Side-chain changes in an antibody Fv against a nucleotidyl transferase domain protein

A loop tyrosine, lying against both antibody chains, was the landmark of the site examined here. It belonged to a polymerase nucleotidyl transferase domain-containing protein from the Terrabacteria group, possibly represented by just one domain. All structures and shifts in binding came from computation, not experiment.

Target sequence: MDPIVGDRLEEVAALCRAANIRRLDLFGSAALGTVDPETSDLDYVVDLGEYEPGVAMRYLRFAEALGTLFGRAVDLGTVPSIKDPTFKAEVDRTSRRIFGEQ

Starting Fv: VH: EVQLVESGGGLVKPGGSLKLSCAASGFTFEDAYHSWVRQSPEKRLEWVAEVFSYGSISYYPDTLTGRFTISRDNAKNTLYLEMTSLRSEDTAMYYCASWDKGEDYWGQGTLVTVSA VL: DIVMTQSPSSLAVSVGEKVTMSCRSSQSLYLKQFGLLFLAWFQQKPGQSPKMLIYWGSKRASGVPDRFTGSGSGTDFTLTISSVQAEDLAVYYCKQELGYSTFGGGTKLEIK

In silico complex, binder last:
Amino acid sequence: MDPIVGDRLEEVAALCRAANIRRLDLFGSAALGTVDPETSDLDYVVDLGEYEPGVAMRYLRFAEALGTLFGRAVDLGTVPSIKDPTFKAEVDRTSRRIFGEQ
Amino acid sequence: EVQLVESGGGLVKPGGSLKLSCAASGFTFEDAYHSWVRQSPEKRLEWVAEVFSYGSISYYPDTLTGRFTISRDNAKNTLYLEMTSLRSEDTAMYYCASWDKGEDYWGQGTLVTVSA
Amino acid sequence: DIVMTQSPSSLAVSVGEKVTMSCRSSQSLYLKQFGLLFLAWFQQKPGQSPKMLIYWGSKRASGVPDRFTGSGSGTDFTLTISSVQAEDLAVYYCKQELGYSTFGGGTKLEIK
């Protein structure tokens, strides 16, 4: 895990608790420890739980808070959105749980 | 049997305050999403506040922010709506509504009338 | 705010007929990060509170009969009742759930 994320895991956990996040995974270059500090986005997959009204607003505000925390673009997917086989394979190969239960 | 029972409505003058209550039973209140929805005399529906499951997270429309406050008391299975600086356009039937396990539940509503 | 516009404002049909009613949003309700449409449909029978029929554009809430179908994409949404029953007399509202939620003005369904 790249130190850019690894050094801030408690701050990430605080954002997850504040947004009632069930699970958060890191994948791609940040999970592998290969972040380019100038150009890489931070890639996450979030589990917000089952449907409830207003879940989209909860997602959007959490994504904004993560971006503010890291001062860079974040790419935040959801579990239902992982349909593309190439994207799914990358997530499966590189992902690391950084918040929540297995 | 699921029940949601609103109370605290009534007649109030402009600029006044009211606190609505919604007593819930028949489901796990802490696990559920809760909201207040109002219906005007013209039958228009407006979401006015929400609070998420397990949470202290609440959202409001921009036009109501600062005047309305939703809160949940999980120990008492009760949802609240505190309303301040009331105006004539706030006159409506106020429903509490919950989402739990694949369906919604609604109370019968409590009427708030704001009139000089 | 996302504006929701419903049409027609009212309609009347006989039992057994198919009914369609429309809802339009001022911006797309598709959120690609979810792969979902953030639109819900509600039914309000006379003298009753509203009840959710459909969420995510097309998913029926628990206990909703399969004669109720939600469809659409982007900004244009349809609620269809395949064979209207007498108990379907109600006002139907759409609601967007992408931003701060807003409702349409409703479509009143009457039974001839």

Numbering is sequential along each chain. H: and L: mark the binder's heavy and light chains, and unprefixed residues are the target's. The landmark, Tyr51, lay in a loop with Glu52 and Pro53, followed by a helix spanning Val55 to Arg61, with Asn20 nearby. Each candidate was built on and compared with the current lead, initially the starting Fv, and only predicted improvements were kept.

If H:E50Q and H:Y59I were made together, binding would probably be compromised. H:Glu50 had only grazed Pro53 and Gly54, and glutamine made no lasting contact. H:Tyr59 in CDR-H2 had lain against Met57, Arg58 and Arg61, whereas isoleucine reached only Met57. Losing a ring alongside the arginines may have mattered, although neither change was tested alone.

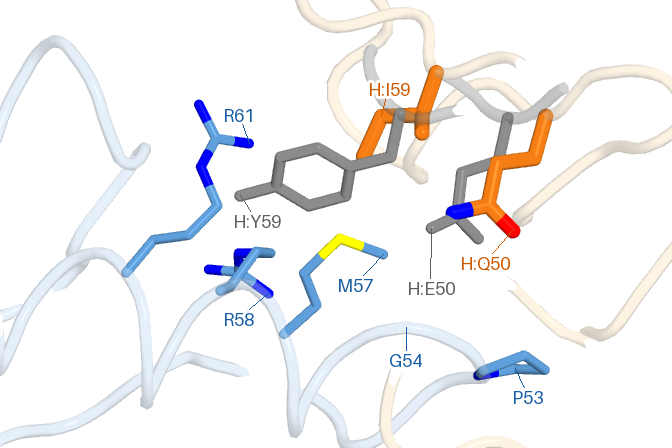
H:E50Q and H:Y59I near Pro53, Gly54, Met57, Arg58 and Arg61, with old side chains gray, new ones orange and target residues blue. Each close-up shows one of several predicted models, with close polar atoms joined by dashes; the description keeps to bonds found in a majority of the models.

Against the current lead, H:F52N was predicted to give a better binder. The CDR-H2 phenylalanine had rested on Glu52, Gly54 and Arg58, while asparagine hydrogen-bonded to Asn20. H:Tyr54 gained contact with Asn20 and a bond to the Glu50 backbone, although H:Ser53 and H:Trp99 lost bonds to Asn20 and Tyr51, respectively. A small amide apparently suited these polar surroundings, and the candidate became the current lead.

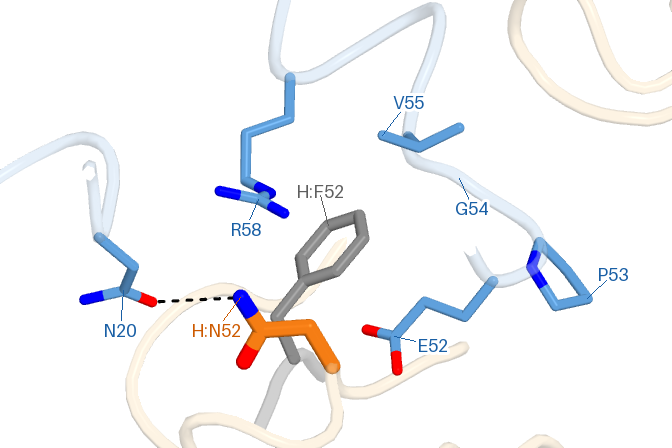
H:F52N with Asn20, Glu52, Gly54 and Arg58.

The change H:S56H loosened the binder's predicted hold. Serine had sat at the fringe of Asn20. Histidine found no stable partner, and the bond from H:Asn52 to Asn20 disappeared, along with contacts to Ala19 and Met57. The bulkier ring may have unsettled CDR-H2.

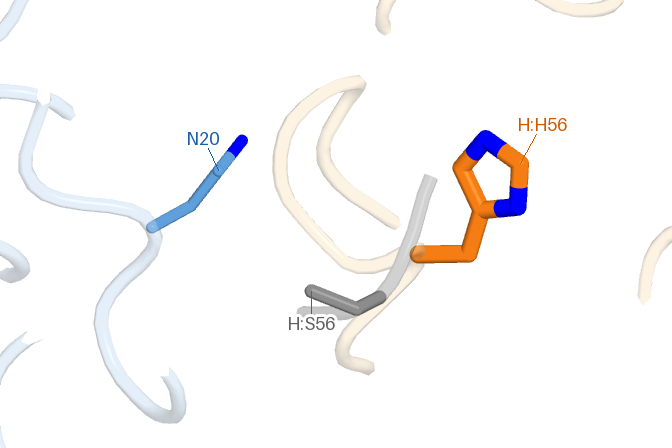
H:S56H with Asn20.

Combining H:S56G with L:L31Y would probably compromise binding severely. Glycine gave up serine's slight contact with Asn20, while tyrosine in CDR-L1 met Tyr59 and Leu60 as leucine had. H:Asn52 and H:Ile57 lost Asn20, although H:Ser53 gained a bond to it. Added flexibility or added bulk could have been responsible.

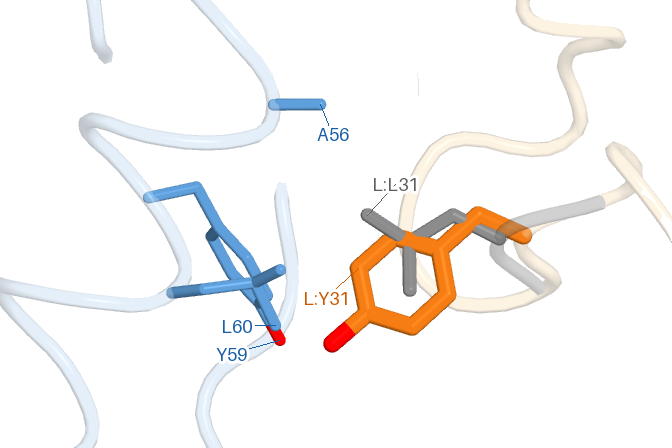
L:L31Y with Ala56, Tyr59 and Leu60.

Relative to the current lead, H:N52T with H:S53T was predicted to make a poorer binder. H:Thr53 preserved serine's backbone and side-chain bonds to Glu52, but H:Thr52 did not reproduce asparagine's bond to Asn20, perhaps for lack of reach. H:Tyr54 also lost its bond to Glu50.

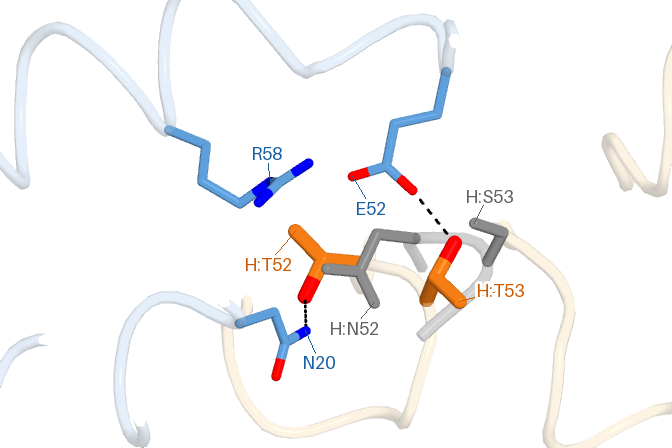
H:N52T and H:S53T with Asn20, Glu52 and Arg58.

With H:I57P, the modelled grip was looser. Isoleucine had leaned on Ala19 and Asn20, and proline held neither. Backbone bonds from H:Ser53 to Glu52 and from H:Tyr54 to the Glu50 main chain also vanished, suggesting that proline's constrained geometry disturbed this version of the loop.

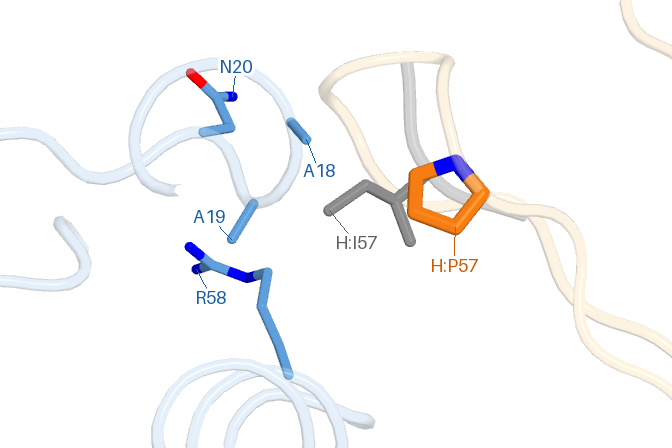
H:I57P with Ala18, Ala19, Asn20 and Arg58.

If L:Y100G were made, binding would probably be little affected. The CDR-L3 tyrosine had contacted Met57 and hydrogen-bonded to Arg61, whereas glycine merely brushed Met57. A new contact between L:Leu98 and Leu60 may have offset the loss. The current lead kept its tyrosine.

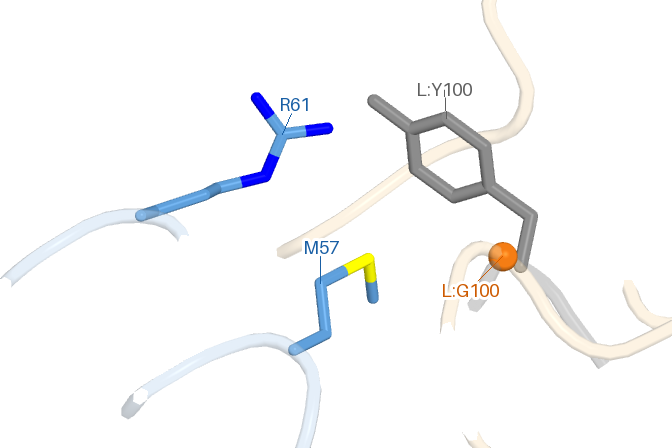
L:Y100G with Met57 and Arg61.

The pair H:S53L and L:L31E was predicted to yield a far poorer binder. Leucine forfeited serine's bonds to Glu52, and glutamate abandoned Tyr59 and Leu60. H:Asn52 lost its bond to Asn20 too. Both changes plausibly mismatched their surroundings, one removing a hydroxyl beside a carboxylate and the other bringing charge to a hydrophobic patch.

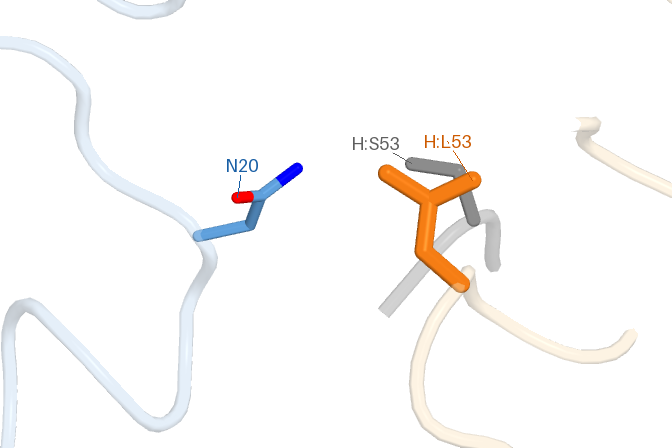
H:S53L with Asn20, the earlier binder superposed on the new pose.

L:L98Q together with L:Y100T slackened the computed hold. Glutamine, like leucine, only skirted Ala56, Met57 and Leu60, and threonine lost the Arg61 bond and most contact with Met57. Because glycine had been tolerated at L:100, losing tyrosine seemed an insufficient explanation. Greater polarity beside the hydrophobic helix face may have contributed.

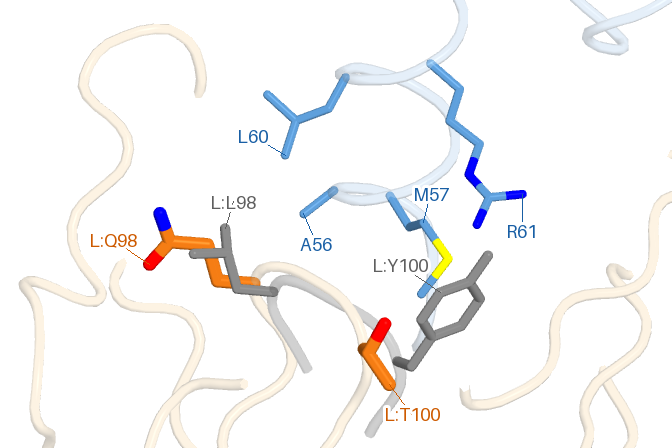
L:L98Q and L:Y100T with Ala56, Met57, Leu60 and Arg61.

Introducing H:Y33I would probably weaken binding greatly. The CDR-H1 tyrosine had covered Glu52 and Pro53, but isoleucine retained only Glu52. CDR-H2 also lost contacts with Asn20 and a bond to Glu52. Aromatic rings stack well on proline, and this one may have helped seat the heavy chain.

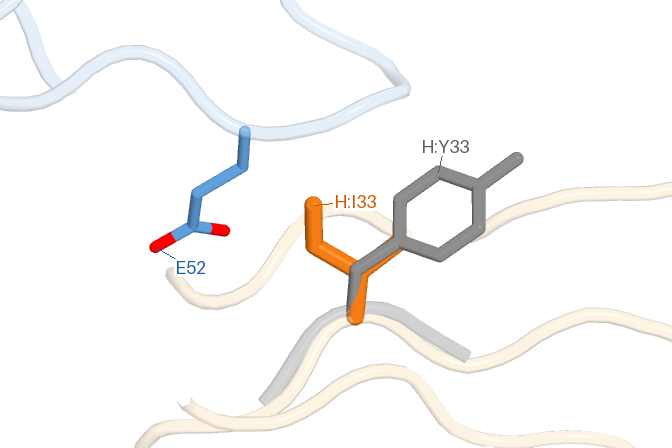
H:Y33I with Glu52, the earlier binder superposed on the new pose.

Against the current lead, H:S56T with L:F34L was predicted to produce a better binder. Threonine formed a hydrogen bond to Asn20 that serine had not. In CDR-L1, leucine kept Val55 and Tyr59 but relinquished phenylalanine's contacts with Leu48, Tyr51 and Thr78, while L:Leu31 gained Ala56. The new bond, an easier hydrophobic fit or both may have helped. Both changes joined H:F52N in the current lead.

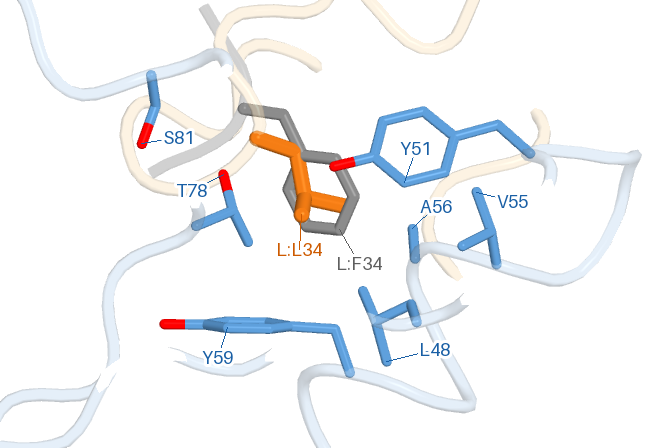
L:F34L with Leu48, Tyr51, Val55, Tyr59 and Thr78.

H:I57P combined with L:Y100G left the predicted hold neither tighter nor looser. Proline shed isoleucine's contacts with Ala19, Asn20 and Arg58, only skimming Ala18, and glycine lost the Arg61 bond. H:Asn52 also released Asn20. These losses did not account for the unchanged outcome, and neither change was kept.

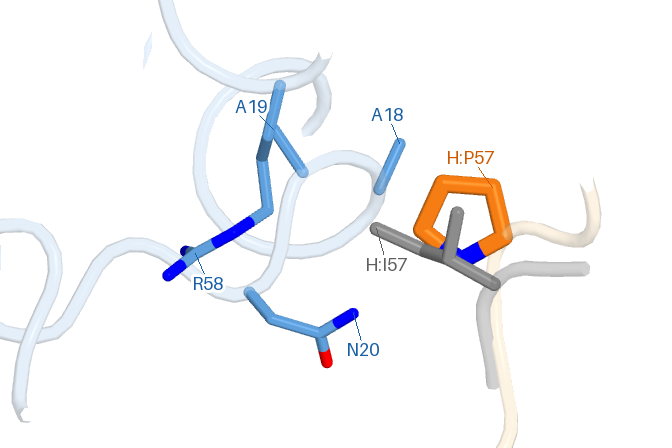
H:I57P with Ala18, Ala19, Asn20 and Arg58.

If H:I57P alone were made in this lead, binding would probably stay much the same. Isoleucine's contacts and the H:Asn52 bond again disappeared. The same change had been costly earlier, so H:Thr56 or L:Leu34 may have made the interface more forgiving.

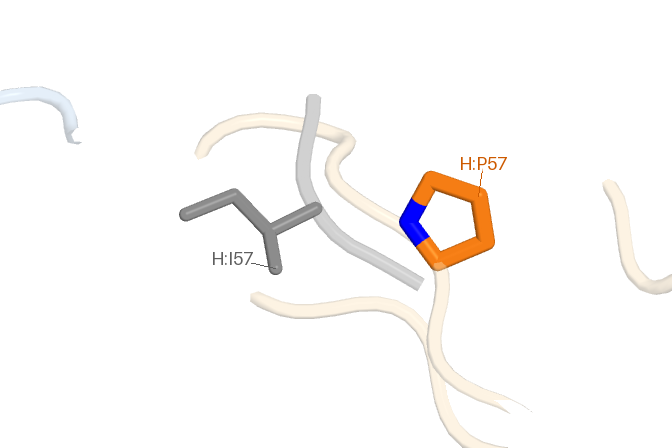
H:I57P with the earlier binder superposed on the new pose and no target residue near enough to draw.

Compared with the current lead, L:L36Y was predicted to leave a far poorer binder. Both leucine and tyrosine at this CDR-L1 position lay against Tyr51, so the contacts did not explain the drop. The larger, more polar ring may have fitted badly.

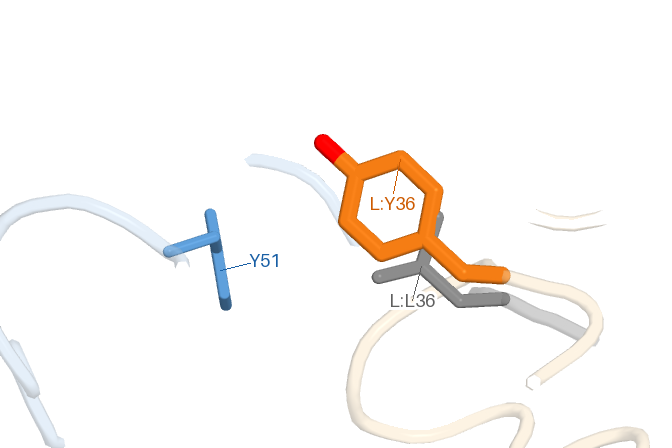
L:L36Y with Tyr51.

L:Y100G, now alone in this lead, neither tightened nor loosened the modelled hold. Tyrosine's Arg61 bond and close contact with Met57 were lost, while H:Tyr33 gained Gly54 and H:Tyr59 bonded to the Arg58 backbone, possibly compensating. The change was not retained.

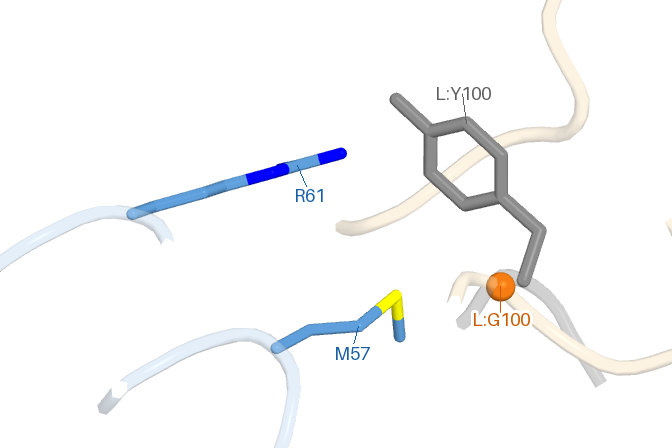
L:Y100G with Met57 and Arg61.

With H:I57P and L:G99L, binding would probably be essentially untouched. Proline again lost isoleucine's contacts and cost H:Asn52 its bond. The CDR-L3 leucine settled against Met57, which glycine had hardly reached, but H:Tyr59 lost that residue, suggesting an exchange of partners with no net benefit.

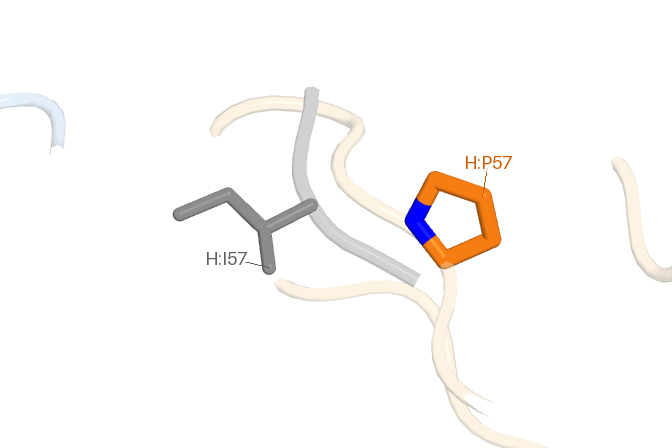
H:I57P with the earlier binder superposed on the new pose and no target residue within drawing range.

Against the current lead, L:L36W was predicted to give a much poorer binder. Tryptophan failed to keep leucine's contact with Tyr51, and the H:Asn52 bond to Asn20 was lost. Taken with the tyrosine result, this suggested little room for an aromatic ring here.

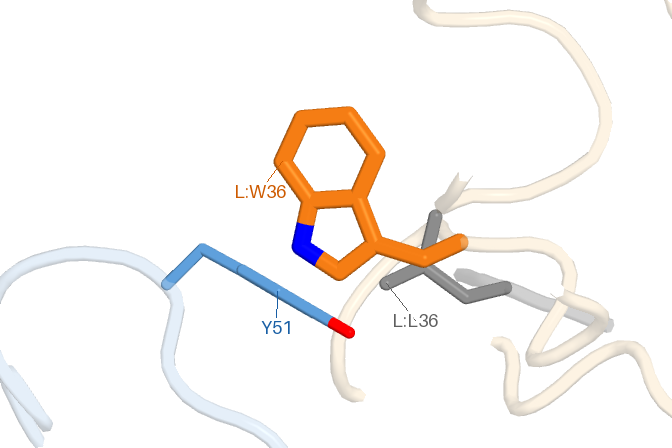
L:L36W with Tyr51.

The best design overall carried H:F52N, H:S56T and L:F34L. It was predicted to bind far better than the starting Fv, with a confidently modelled interface.

Final Fv: VH: EVQLVESGGGLVKPGGSLKLSCAASGFTFEDAYHSWVRQSPEKRLEWVAEVNSYGTISYYPDTLTGRFTISRDNAKNTLYLEMTSLRSEDTAMYYCASWDKGEDYWGQGTLVTVSA VL: DIVMTQSPSSLAVSVGEKVTMSCRSSQSLYLKQLGLLFLAWFQQKPGQSPKMLIYWGSKRASGVPDRFTGSGSGTDFTLTISSVQAEDLAVYYCKQELGYSTFGGGTKLEIK

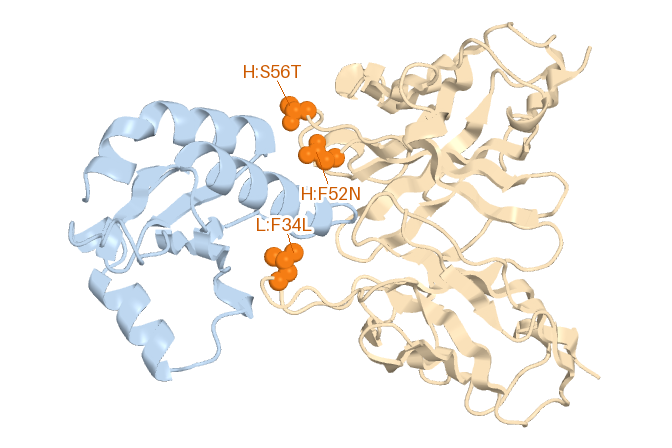
The final complex, with the target pale blue, the binder pale orange and side chains differing from the start shown as orange spheres.

The predictions favored small polar side chains around Asn20 and Glu52, namely H:Asn52, H:Ser53 and H:Thr56, with aromatic H:Tyr33 over Pro53 and H:Tyr59 along the helix. On the light chain they favored leucines: L:Leu36 against Tyr51, L:Leu31 against Ala56, Tyr59 and Leu60, and L:Leu34 against Val55 and Tyr59. Support for H:Ser53, H:Thr56, H:Tyr59, L:Leu31 and L:Leu34 came only from paired changes. L:100 tolerated glycine, and H:57 tolerated proline only in the later lead. The predictions argued most clearly against aromatic rings at L:36 and isoleucine at H:33, more moderately against histidine at H:56, and tentatively against charge or added polarity beside the hydrophobic face of the helix.